# Shaping an antibody around a phenylalanine loop of ribosomal protein L17

A phenylalanine, set in a loop between an arginine and a cysteine, was the most distinctive residue of this site on the 50S ribosomal protein L17 from an Elusimicrobiota bacterium. The binder was an antibody Fv, with heavy (HC) and light (LC) variable domains.

Target: MIKTYARRKLGVRPAHRRMMLRQLATHLVQHERITTTTPRAKELKAYVERMISTLKNLDNPALLARATSRWLAPNGLKAEKKFRDTVLPRYKARNGGYLRVLALPPRFCDQAKLSRIEFLS

Starting design: VH: EVQLLESGPELVRLGASVKVSCKASGYNIADYAMYWVKQSHGKSLEWIGYILLKKDIISYNQKFKGKATLTVDKSSSTAFMHLNSLTSEDSAVYYCARGGVEPGKGKIRAYWGQGTSVTVSS VL: DIVMTQAAPSVPVTPGESVSISCRSSKSLLDYDGDNQLYWFLQRPGQSPQLLIYRASNRASGVPDRFSGSGSGTAFTLRISKVEAEDVGVYYCMQDLESPSTFGGGTKLDVK

Folding the sequences together gives this model.
């Protein structure tokens, strides 16, 4: 019984991490490159590359729109349109290698390890 | 206790070079970026660059590329900044600095050397 | 580079009074993680800089609660309540959003 409760509580942590990734993905799509901490940038790279690979061959526009909204933040309508109209077509013929993560200087005050994550052209 | 102790004041001739040292104690110097900062008399602070030995990273503010060279000697726990081809505009106080989060409190504390005065005479 | 501006080069104050020091940036300092990467330092006469406020509003370790920071985006304020004689020095704002980090010109607190 105790193990069952612990397993259910593990879902709360993944939901918070998913919302962080959705928000960061929305910023990445909108701006084409962003800066965040290196651990977050690496997670975001995997997340957005999975998003592109999953969605690039979904030909039905209504299904694509609904699926896109689940990967991005709820207020990301401009980013959803840009993803469908600009980002996905760019990578239609490519299998993998959509993003790169570049190390940046650490922040002085907190020594945060920073990276720039950006779309490859 | 983290402490940064810089070398003493330097009076140097125009066109010469100087090497400022920063001895770190209370932590492993290789694990944190060491930043260098310039403060000209009566003026604000400018970042020169940083060195992070553990990742083999050295980065310079573009303004100081070619002027400053940063190194670290892990065995003596000492960071160095070498300034070449000195002009009167290089006369300043130079600081080494390290940031970080205090263990167990989540609050940030920055650590600064006491500053090294470099005076370039003609 | 992000330009940091402190419009007042000096502010006179009497011990026991409160004072505010302003800082503006040429670009929003709000990062994609939701933090304003704005920092306040005090440099007392003959001393190295001391961190007072990190990420716009958080007091660094050992800093008295009479110091507080506020603001977001491009406009920030450091407030010092009940100024003491030991608060004399130059106050700098600094952005740590983009490399190279840049400082404001400083505001001298002239405690009478």
């Amino acid at each position: 019984m105790i193990k069952t409760y612990a397993r259910r509580k593990l879902g709360v942590r993944p939901a918070h991490r998913r919302m962080m990734l959705r928000q960061l993905a929305t910023h990445l799509v909108q701006h084409e490159r962003i800066t965040t901490t290196t651990p977050r940038a690496k997670e975001l790279k995997a997340y957005v590359e999975r998003m592109i690979s999953t969605l690039k061959n979904l030909d039905n526009p209504a299904l694509l729109a609904r699926a896109t909204s689940r990967w991005l933040a709820p207020n990301g309508l401009k980013a959803e349109k840009k993803f469908r109209d600009t980002v996905l077509p760019r990578y239609k013929a490519r299998n993998g290698g959509y993003l790169r993560v570049l190390a940046l200087p650490p922040r002085f005050c907190d020594q945060a390890k920073l990276s720039r994550i950006e779309f490859l052209s | 206790e983290v402490q940064l102790l810089e070398s003493g004041p330097e009076l140097v001739r125009l066109g010469a070079s100087v090497k400022v040292s920063c001895k770190a104690s209370g932590y492993n110097i290789a694990d944190y970026a060491m930043y260098w900062v310039k403060q000209s008399h009566g003026k604000s602070l400018e970042w020169i660059g940083y060195i992070l030995l553990k990742k083999d990273i050295i980065s310079y503010n573009q303004k100081f590329k070619g002027k400053a060279t940063l190194t670290v000697d892990k065995s003596s726990s000492t960071a160095f900044m070498h300034l070449n081809s000195l002009t009167s505009e290089d006369s300043a106080v130079y600081y080494c600095a390290r940031g970080g989060v205090e263990p167990g409190k989540g609050k940030i504390r920055a650590y600064w050397g006491q500053g090294t005065s470099v005076t370039v005479s003609s | 580079d992000i330009v940091m501006t402190q419009a007042a080069p000096s502010v006179p104050v009497t011990p026991g009074e409160s004072v505010s020091i302003s800082c503006r940036s040429s670009k929003s300092l709000l990062d994609y993680d939701g933090d304003n990467q704005l920092y306040w330092f005090l440099q007392r006469p003959g001393q190295s800089p001391q961190l007072l406020i990190y990420r716009a509003s958080n007091r660094a370790s050992g800093v008295p609660d009479r110091f507080s920071g506020s603001g977001s985006g491009t406009a920030f304020t450091l407030r010092i309540s009940k100024v003491e004689a030991e608060d004399v020095g130059v106050y700098y704002c600094m952005q740590d959003l983009e490399s190279p980090s840049t400082f404001g010109g400083g505001t001298k607190l002239d405690v009478k």

All structures and changes in binding were computed, and none was checked by measurement. Numbering runs sequentially along each chain rather than by an antibody scheme, and residues without an HC or LC label belong to the target.

The phenylalanine, F108, lay in a loop running from P105 to K113. Beside it were a strand carrying I34, T35 and T36, and helical positions H27, H31 and R40. Each trial was compared with the template, the best design up to that point.

## The light-chain loops and the F108 pocket

Trial 1 made the substitution LC Y32S in CDR-L1, where the tyrosine had rested against H27, H31 and I34. The variant underperformed in silico. It could not be placed reliably on the target, perhaps because serine was too small to cover the patch spanned by the ring.

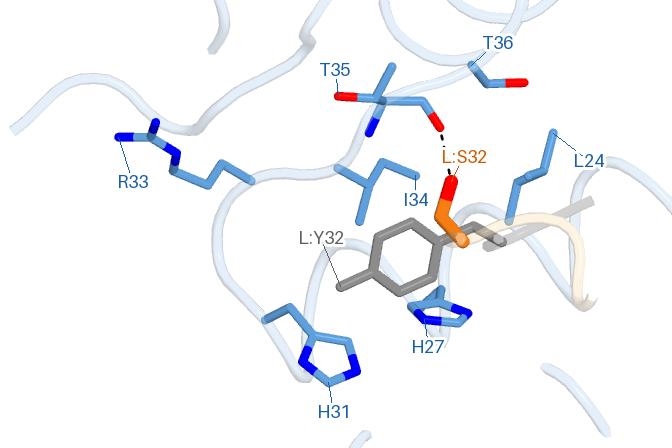
LC Y32S near H27, H31 and I34, with the old side chain in gray, the new one in orange and target residues in blue. Dashes in these pictures mark polar contacts in a single prediction; the text follows the consensus of the predictions, so the two can differ.

Trial 2 combined LC Q37D in CDR-L1 with LC D96E in CDR-L3. The glutamine had touched R107, while the aspartate had lain against R107 and F108 and hydrogen-bonded to the backbone of F108 and C109. The pair was predicted to be deleterious. No dependable pose emerged, so neither substitution could be singled out, although glutamate's extra methylene might have displaced the carboxylate from its backbone partners.

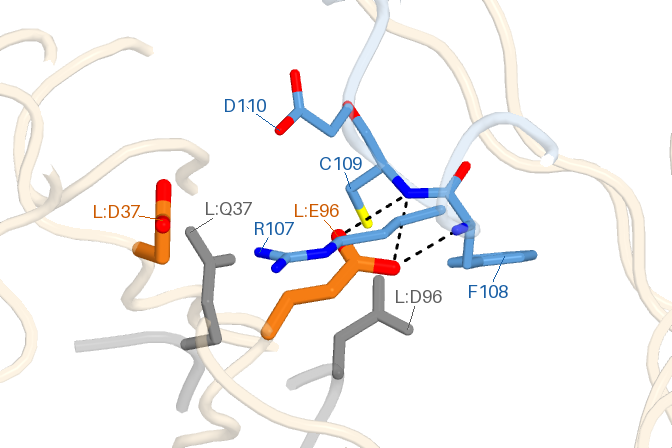
LC D96E and LC Q37D beside R107, F108, C109 and D110.

In trial 3, HC R98Q altered a CDR-H3 residue that only grazed F108, and LC D96G removed the side chain that bonded to the target loop. The predicted effect was neutral, and the template was retained. HC Q98 still grazed F108, LC G96 formed a backbone hydrogen bond to R107, and LC L51 reached C109. These new contacts may have offset the loss of the aspartate.

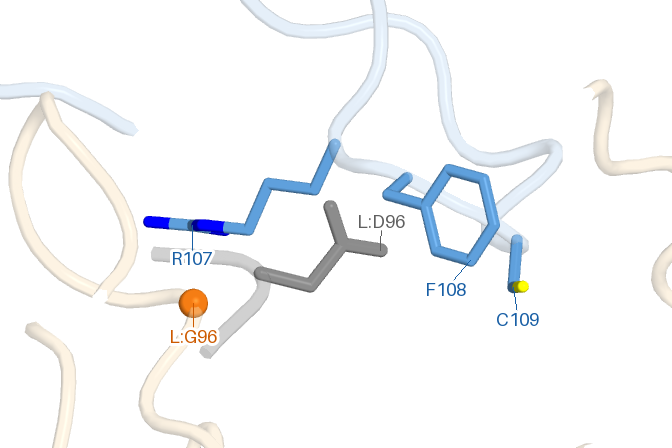
LC D96G beside R107, F108 and C109.

Trial 4 introduced HC A97M at the base of CDR-H3, where the alanine had met F108. By the model, this variant was less likely to bind. Its pose was uncertain, but a long methionine could plausibly have taken up space needed by the target's ring.

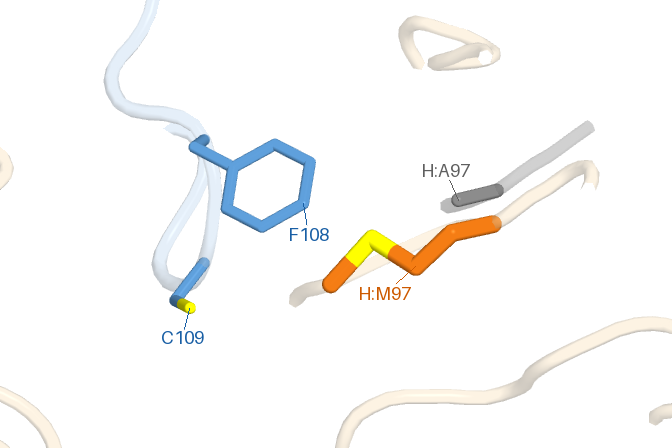
HC A97M next to F108 and C109.

## Along the loop from P105 to Q111

Trial 5 tested HC A33Y in CDR-H1, replacing an alanine whose backbone had hydrogen-bonded to Q111. The modelled interface improved, and the variant became the template. The tyrosine lay against P106, although the Q111 bond was not seen in this structure. Aromatic rings pair well with proline, and this one probably covered surface that alanine could not reach.

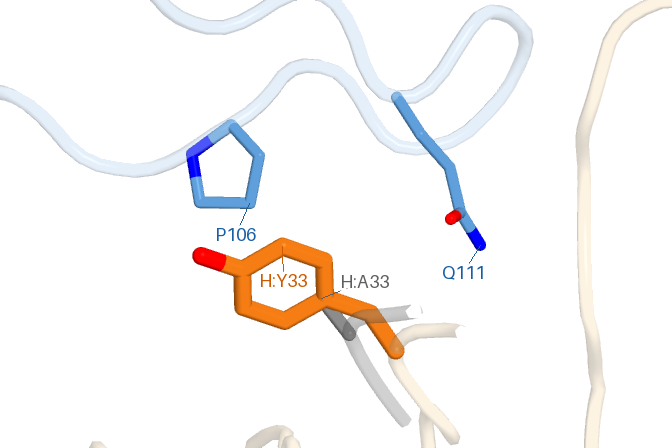
HC A33Y between P106 and Q111.

Trial 6 paired HC I108Y in CDR-H3 with LC D96Y. The isoleucine had contacted C109 and D110, and the aspartate had touched R107 and bonded to the backbone of F108 and C109. The variant underperformed badly in silico and yielded no trustworthy pose. Either ring, or both, may have crowded the target loop.

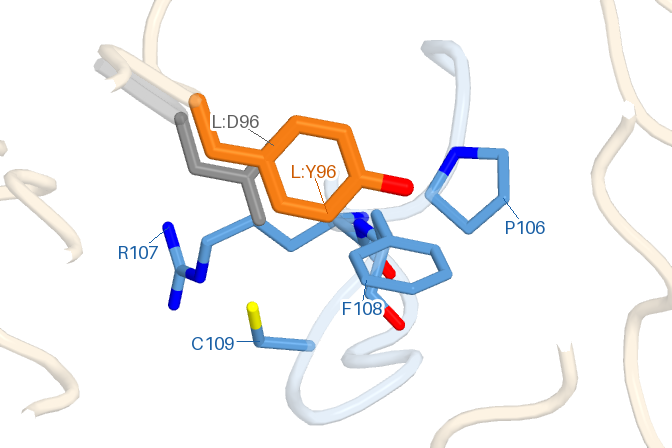
LC D96Y, overlaid on the template's pose, near P106, R107, F108 and C109.

Trial 7 made LC S99H in CDR-L3, at a serine with no persistent target contact. Predicted binding was essentially unchanged, and the template stayed. The histidine found no steady partner either, which suggested a peripheral position.

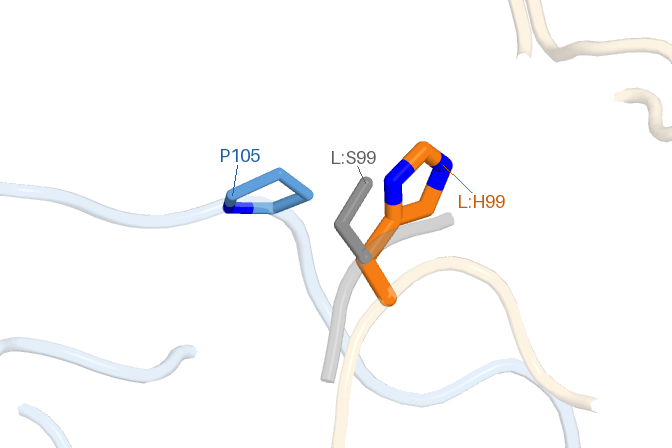
LC S99H in the vicinity of P105.

## The helix and strand patch and the loop backbone

Trial 8 introduced LC Y32N, replacing the tyrosine that in this template covered H27, H31, I34 and T35. The modelled interface deteriorated. Asparagine touched I34 and hydrogen-bonded to H27 and the backbone of T35, but lost H31. Taken with the serine result, this suggested that broad aromatic coverage mattered more here than small polar contacts.

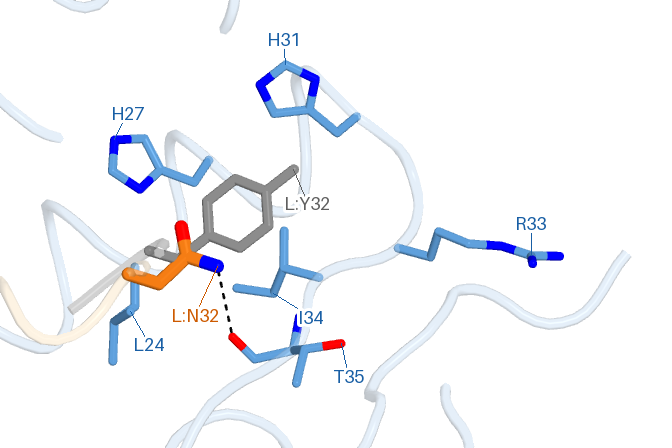
LC Y32N among H27, H31, I34 and T35.

Trial 9 combined HC G100A in CDR-H3 with LC R55I in CDR-L2. The glycine had shared a backbone-to-backbone hydrogen bond with C109, and the arginine had formed a salt bridge with D110. The combination was predicted to be strongly deleterious, and its placement was unresolved. Isoleucine could not keep the salt bridge, and alanine may have hindered the close backbone approach, but their effects were not separated.

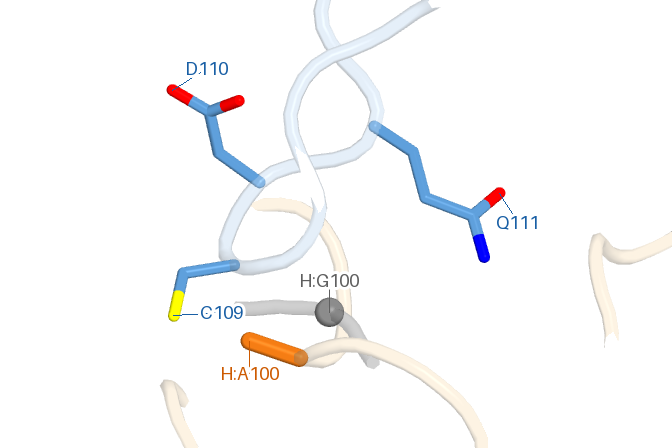
HC G100A beside C109, D110 and Q111.

## The walls around P106 and F108

Trial 10 made HC Y35F in CDR-H1. The tyrosine had pressed against F108 while hydrogen-bonding to the backbone of P106. This variant outperformed the template by a wide margin in silico and replaced it. Phenylalanine kept the F108 contact without the hydrogen bond; elsewhere, HC V101 reached D110 and LC Q37 lost a hydrogen bond to R107. Burying a hydroxyl costs its interactions with water, and the P106 bond may not have repaid that cost.

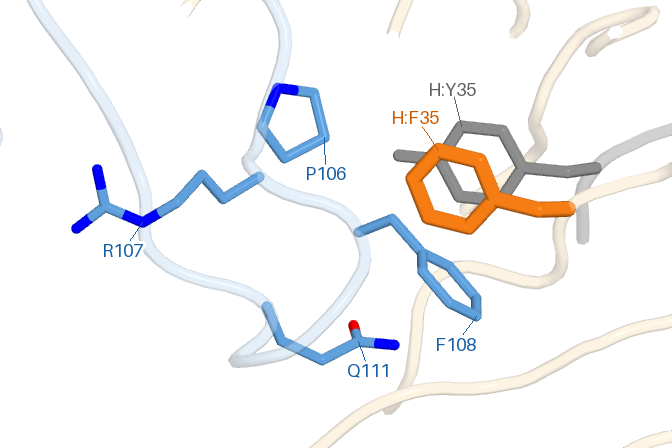
HC Y35F near P106, R107, F108 and Q111.

Trial 11 joined HC F35R to LC R55K. The phenylalanine had contacted F108, and the LC arginine had bridged to D110 while lying near the like charge of R107. The model judged this variant far less likely to bind.

HC R35 touched F108 and restored the P106 backbone bond, and LC K55 kept the salt bridge. LC F41 gained contact with F108 and LC D96 a backbone bond to R107, but HC Y33 lost Q111 and HC Y50 lost P106. A charge beside F108 may have been costly, though the lysine's share remained unknown.

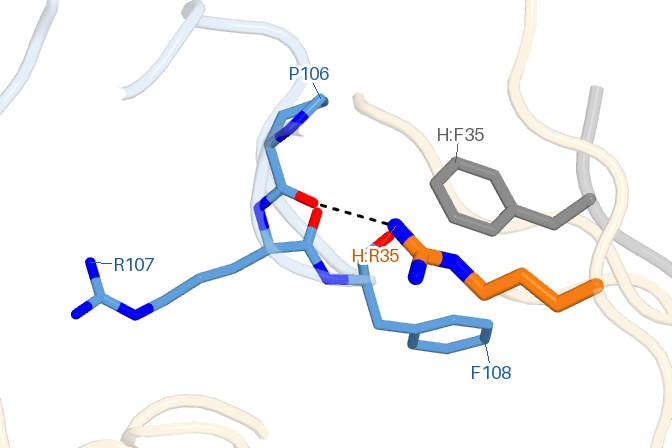
HC F35R beside P106, R107 and F108.

Trial 12 was the reversion HC Y33A. In this template the tyrosine had touched both P106 and Q111, with its backbone bonded to Q111. The modelled interface deteriorated sharply. Alanine retained only the backbone bond. HC G99 also lost its bond to Q111, HC A110 its contact with F108, and LC Y32 its contact with T35. The ring therefore seemed to help seat the wider interface.

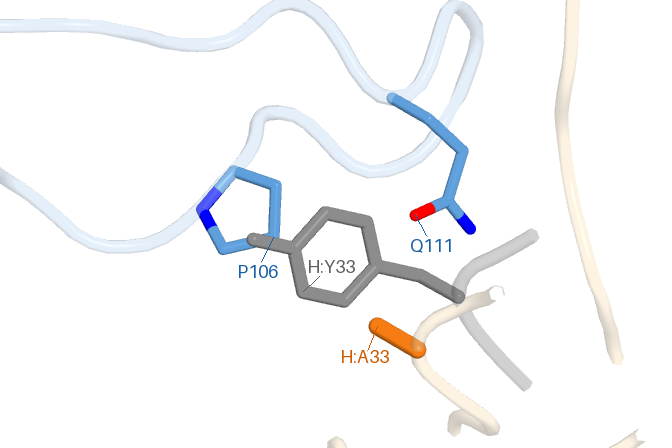
HC Y33A next to P106 and Q111.

Trial 13 combined HC A110V in CDR-H3 with LC Y39L in CDR-L1, whose original residues had touched F108 and C109, respectively. The pair was predicted to be beneficial and was carried forward. Both new residues kept those partners, and LC D96 gained contact with C109, while HC W112 left F108 and LC R55 lost its salt bridge to D110. Medium aliphatic side chains may have fitted the loop more closely, but neither substitution was tested alone.

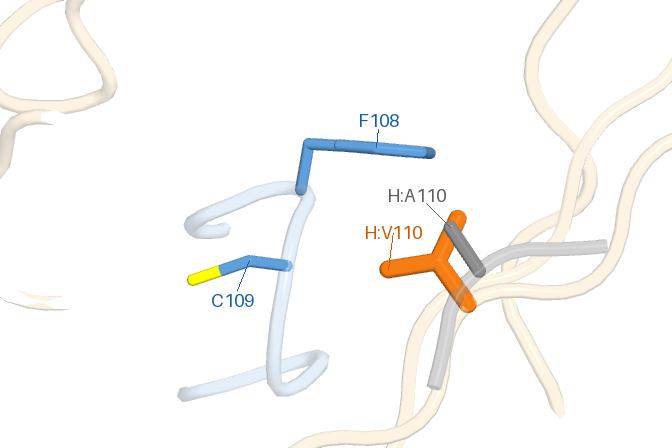
HC A110V against F108 and C109.

## The light-chain aspartates and the heavy-chain rim

Trial 14 paired LC D33N in CDR-L1 with LC D96F. LC D33 had hydrogen-bonded to T36 and lain against R40 in a salt bridge, while LC D96 had touched R107, F108 and C109 and bonded to the loop backbone. The variant fell far behind the template in silico, with no convincing pose. Asparagine lacked the charge for R40, and phenylalanine had no polar group for the backbone, so either could have contributed.

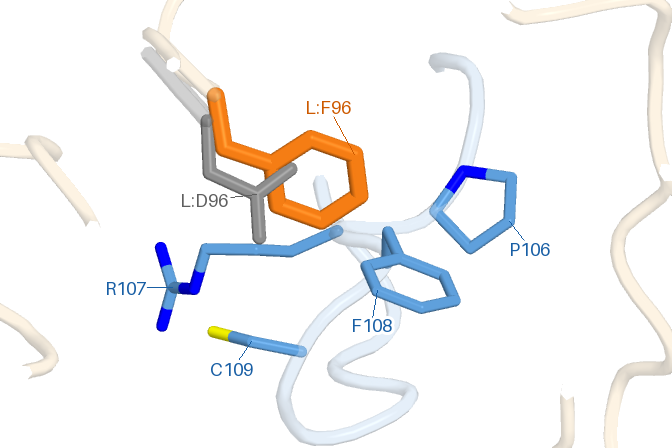
LC D96F, overlaid on the template's pose, near P106, R107, F108 and C109.

Trial 15 enlarged two residues through HC V110W and LC D33E. The valine had contacted F108, and the aspartate had engaged T36 and R40. A strongly deleterious effect was predicted.

Glutamate kept the hydrogen bond and salt bridge but fitted less closely against R40. Tryptophan touched F108 and C109 and bonded to the C109 backbone, while HC F35 reached Q111 and LC M94 reached F108. However, HC G100 lost its C109 bond, HC A97 left F108 and HC Y32 left Q111. The bulky ring may have displaced its neighbours, although the glutamate could not be excluded as a cause.

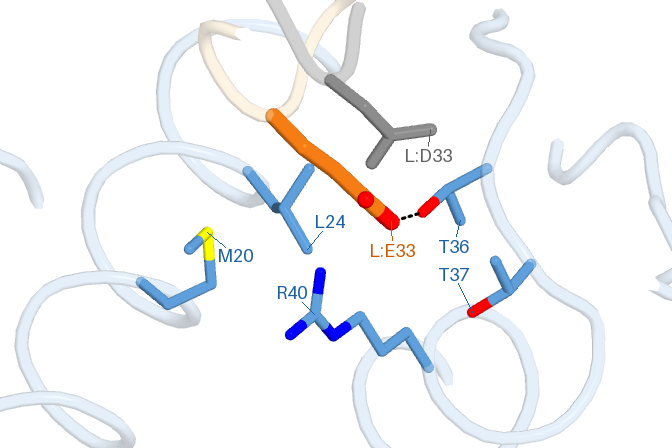
LC D33E near T36, T37 and R40.

Trial 16 made LC D96N alone, exchanging for an amide the carboxylate that had bonded to the backbone of F108 and C109. The variant was much less likely to bind, by the model. Asparagine touched only R107 and lost both backbone partners, while HC V110 gained contact with C109.

A carboxylate can accept hydrogen bonds through both oxygens, which may have suited this loop better than an amide of similar size. Glycine's earlier tolerance, in another background and with a second substitution, suggested that omitting the side chain could cost less than a mismatched one.

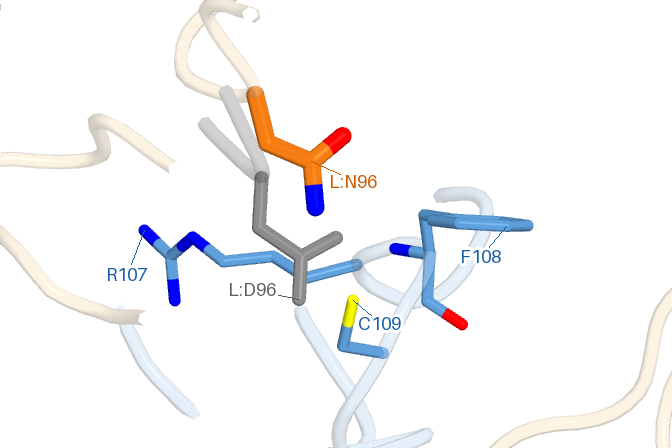
LC D96N beside R107, F108 and C109.

Trial 17 combined HC Y32R in CDR-H1 with HC Y50M in CDR-H2. The first tyrosine had touched Q111, and the second P105 and P106. The variant underperformed in silico. Both replacements kept those partners; HC V110 gained C109, HC W112 and LC M94 gained F108, and LC D96 lost its close fit against C109. These contacts did not clearly explain the outcome.

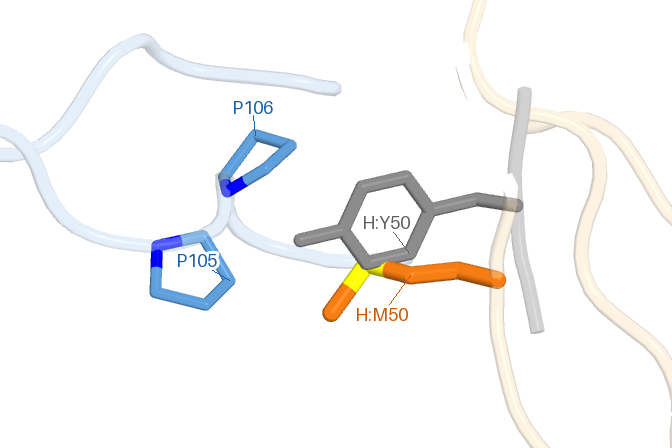
HC Y50M beside P105 and P106.

## What the target favored

The best design came from trial 13 and carried HC A33Y, HC Y35F, HC A110V and LC Y39L. It far outperformed the starting design in silico, and its interface was predicted with confidence.

Final design: VH: EVQLLESGPELVRLGASVKVSCKASGYNIADYYMFWVKQSHGKSLEWIGYILLKKDIISYNQKFKGKATLTVDKSSSTAFMHLNSLTSEDSAVYYCARGGVEPGKGKIRVYWGQGTSVTVSS VL: DIVMTQAAPSVPVTPGESVSISCRSSKSLLDYDGDNQLLWFLQRPGQSPQLLIYRASNRASGVPDRFSGSGSGTAFTLRISKVEAEDVGVYYCMQDLESPSTFGGGTKLDVK

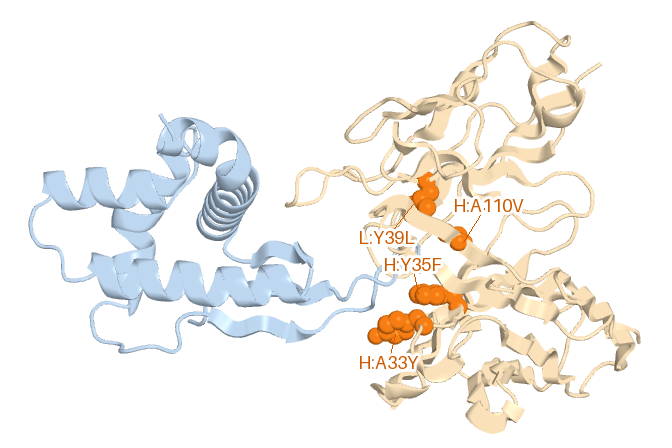
The final complex, with the target in pale blue, the binder in pale orange and side chains that differ from the start as orange spheres.

The predictions favored a nonpolar pocket for F108, lined by HC F35, HC W47, the small HC A97 and HC V110, with LC L39 beside C109. Around it they favored aromatic rings: HC Y33 over P106 and Q111, and LC Y32 across H27, H31, I34 and T35. The preferred polar partner for the loop backbone was LC D96. Evidence for keeping LC D33 at R40, HC G100 and HC I108 at C109, and HC Y32 and HC Y50 on the rim came only from paired substitutions.

The predictions argued against a hydroxyl at HC position 35, added bulk at HC position 97, small side chains at HC position 33 or LC position 32, and an amide at LC position 96. More tentatively, they disfavored a charge at HC position 35 and large rings at HC position 110 or LC position 96. A new hydrogen bond was no reason to give up a close nonpolar fit.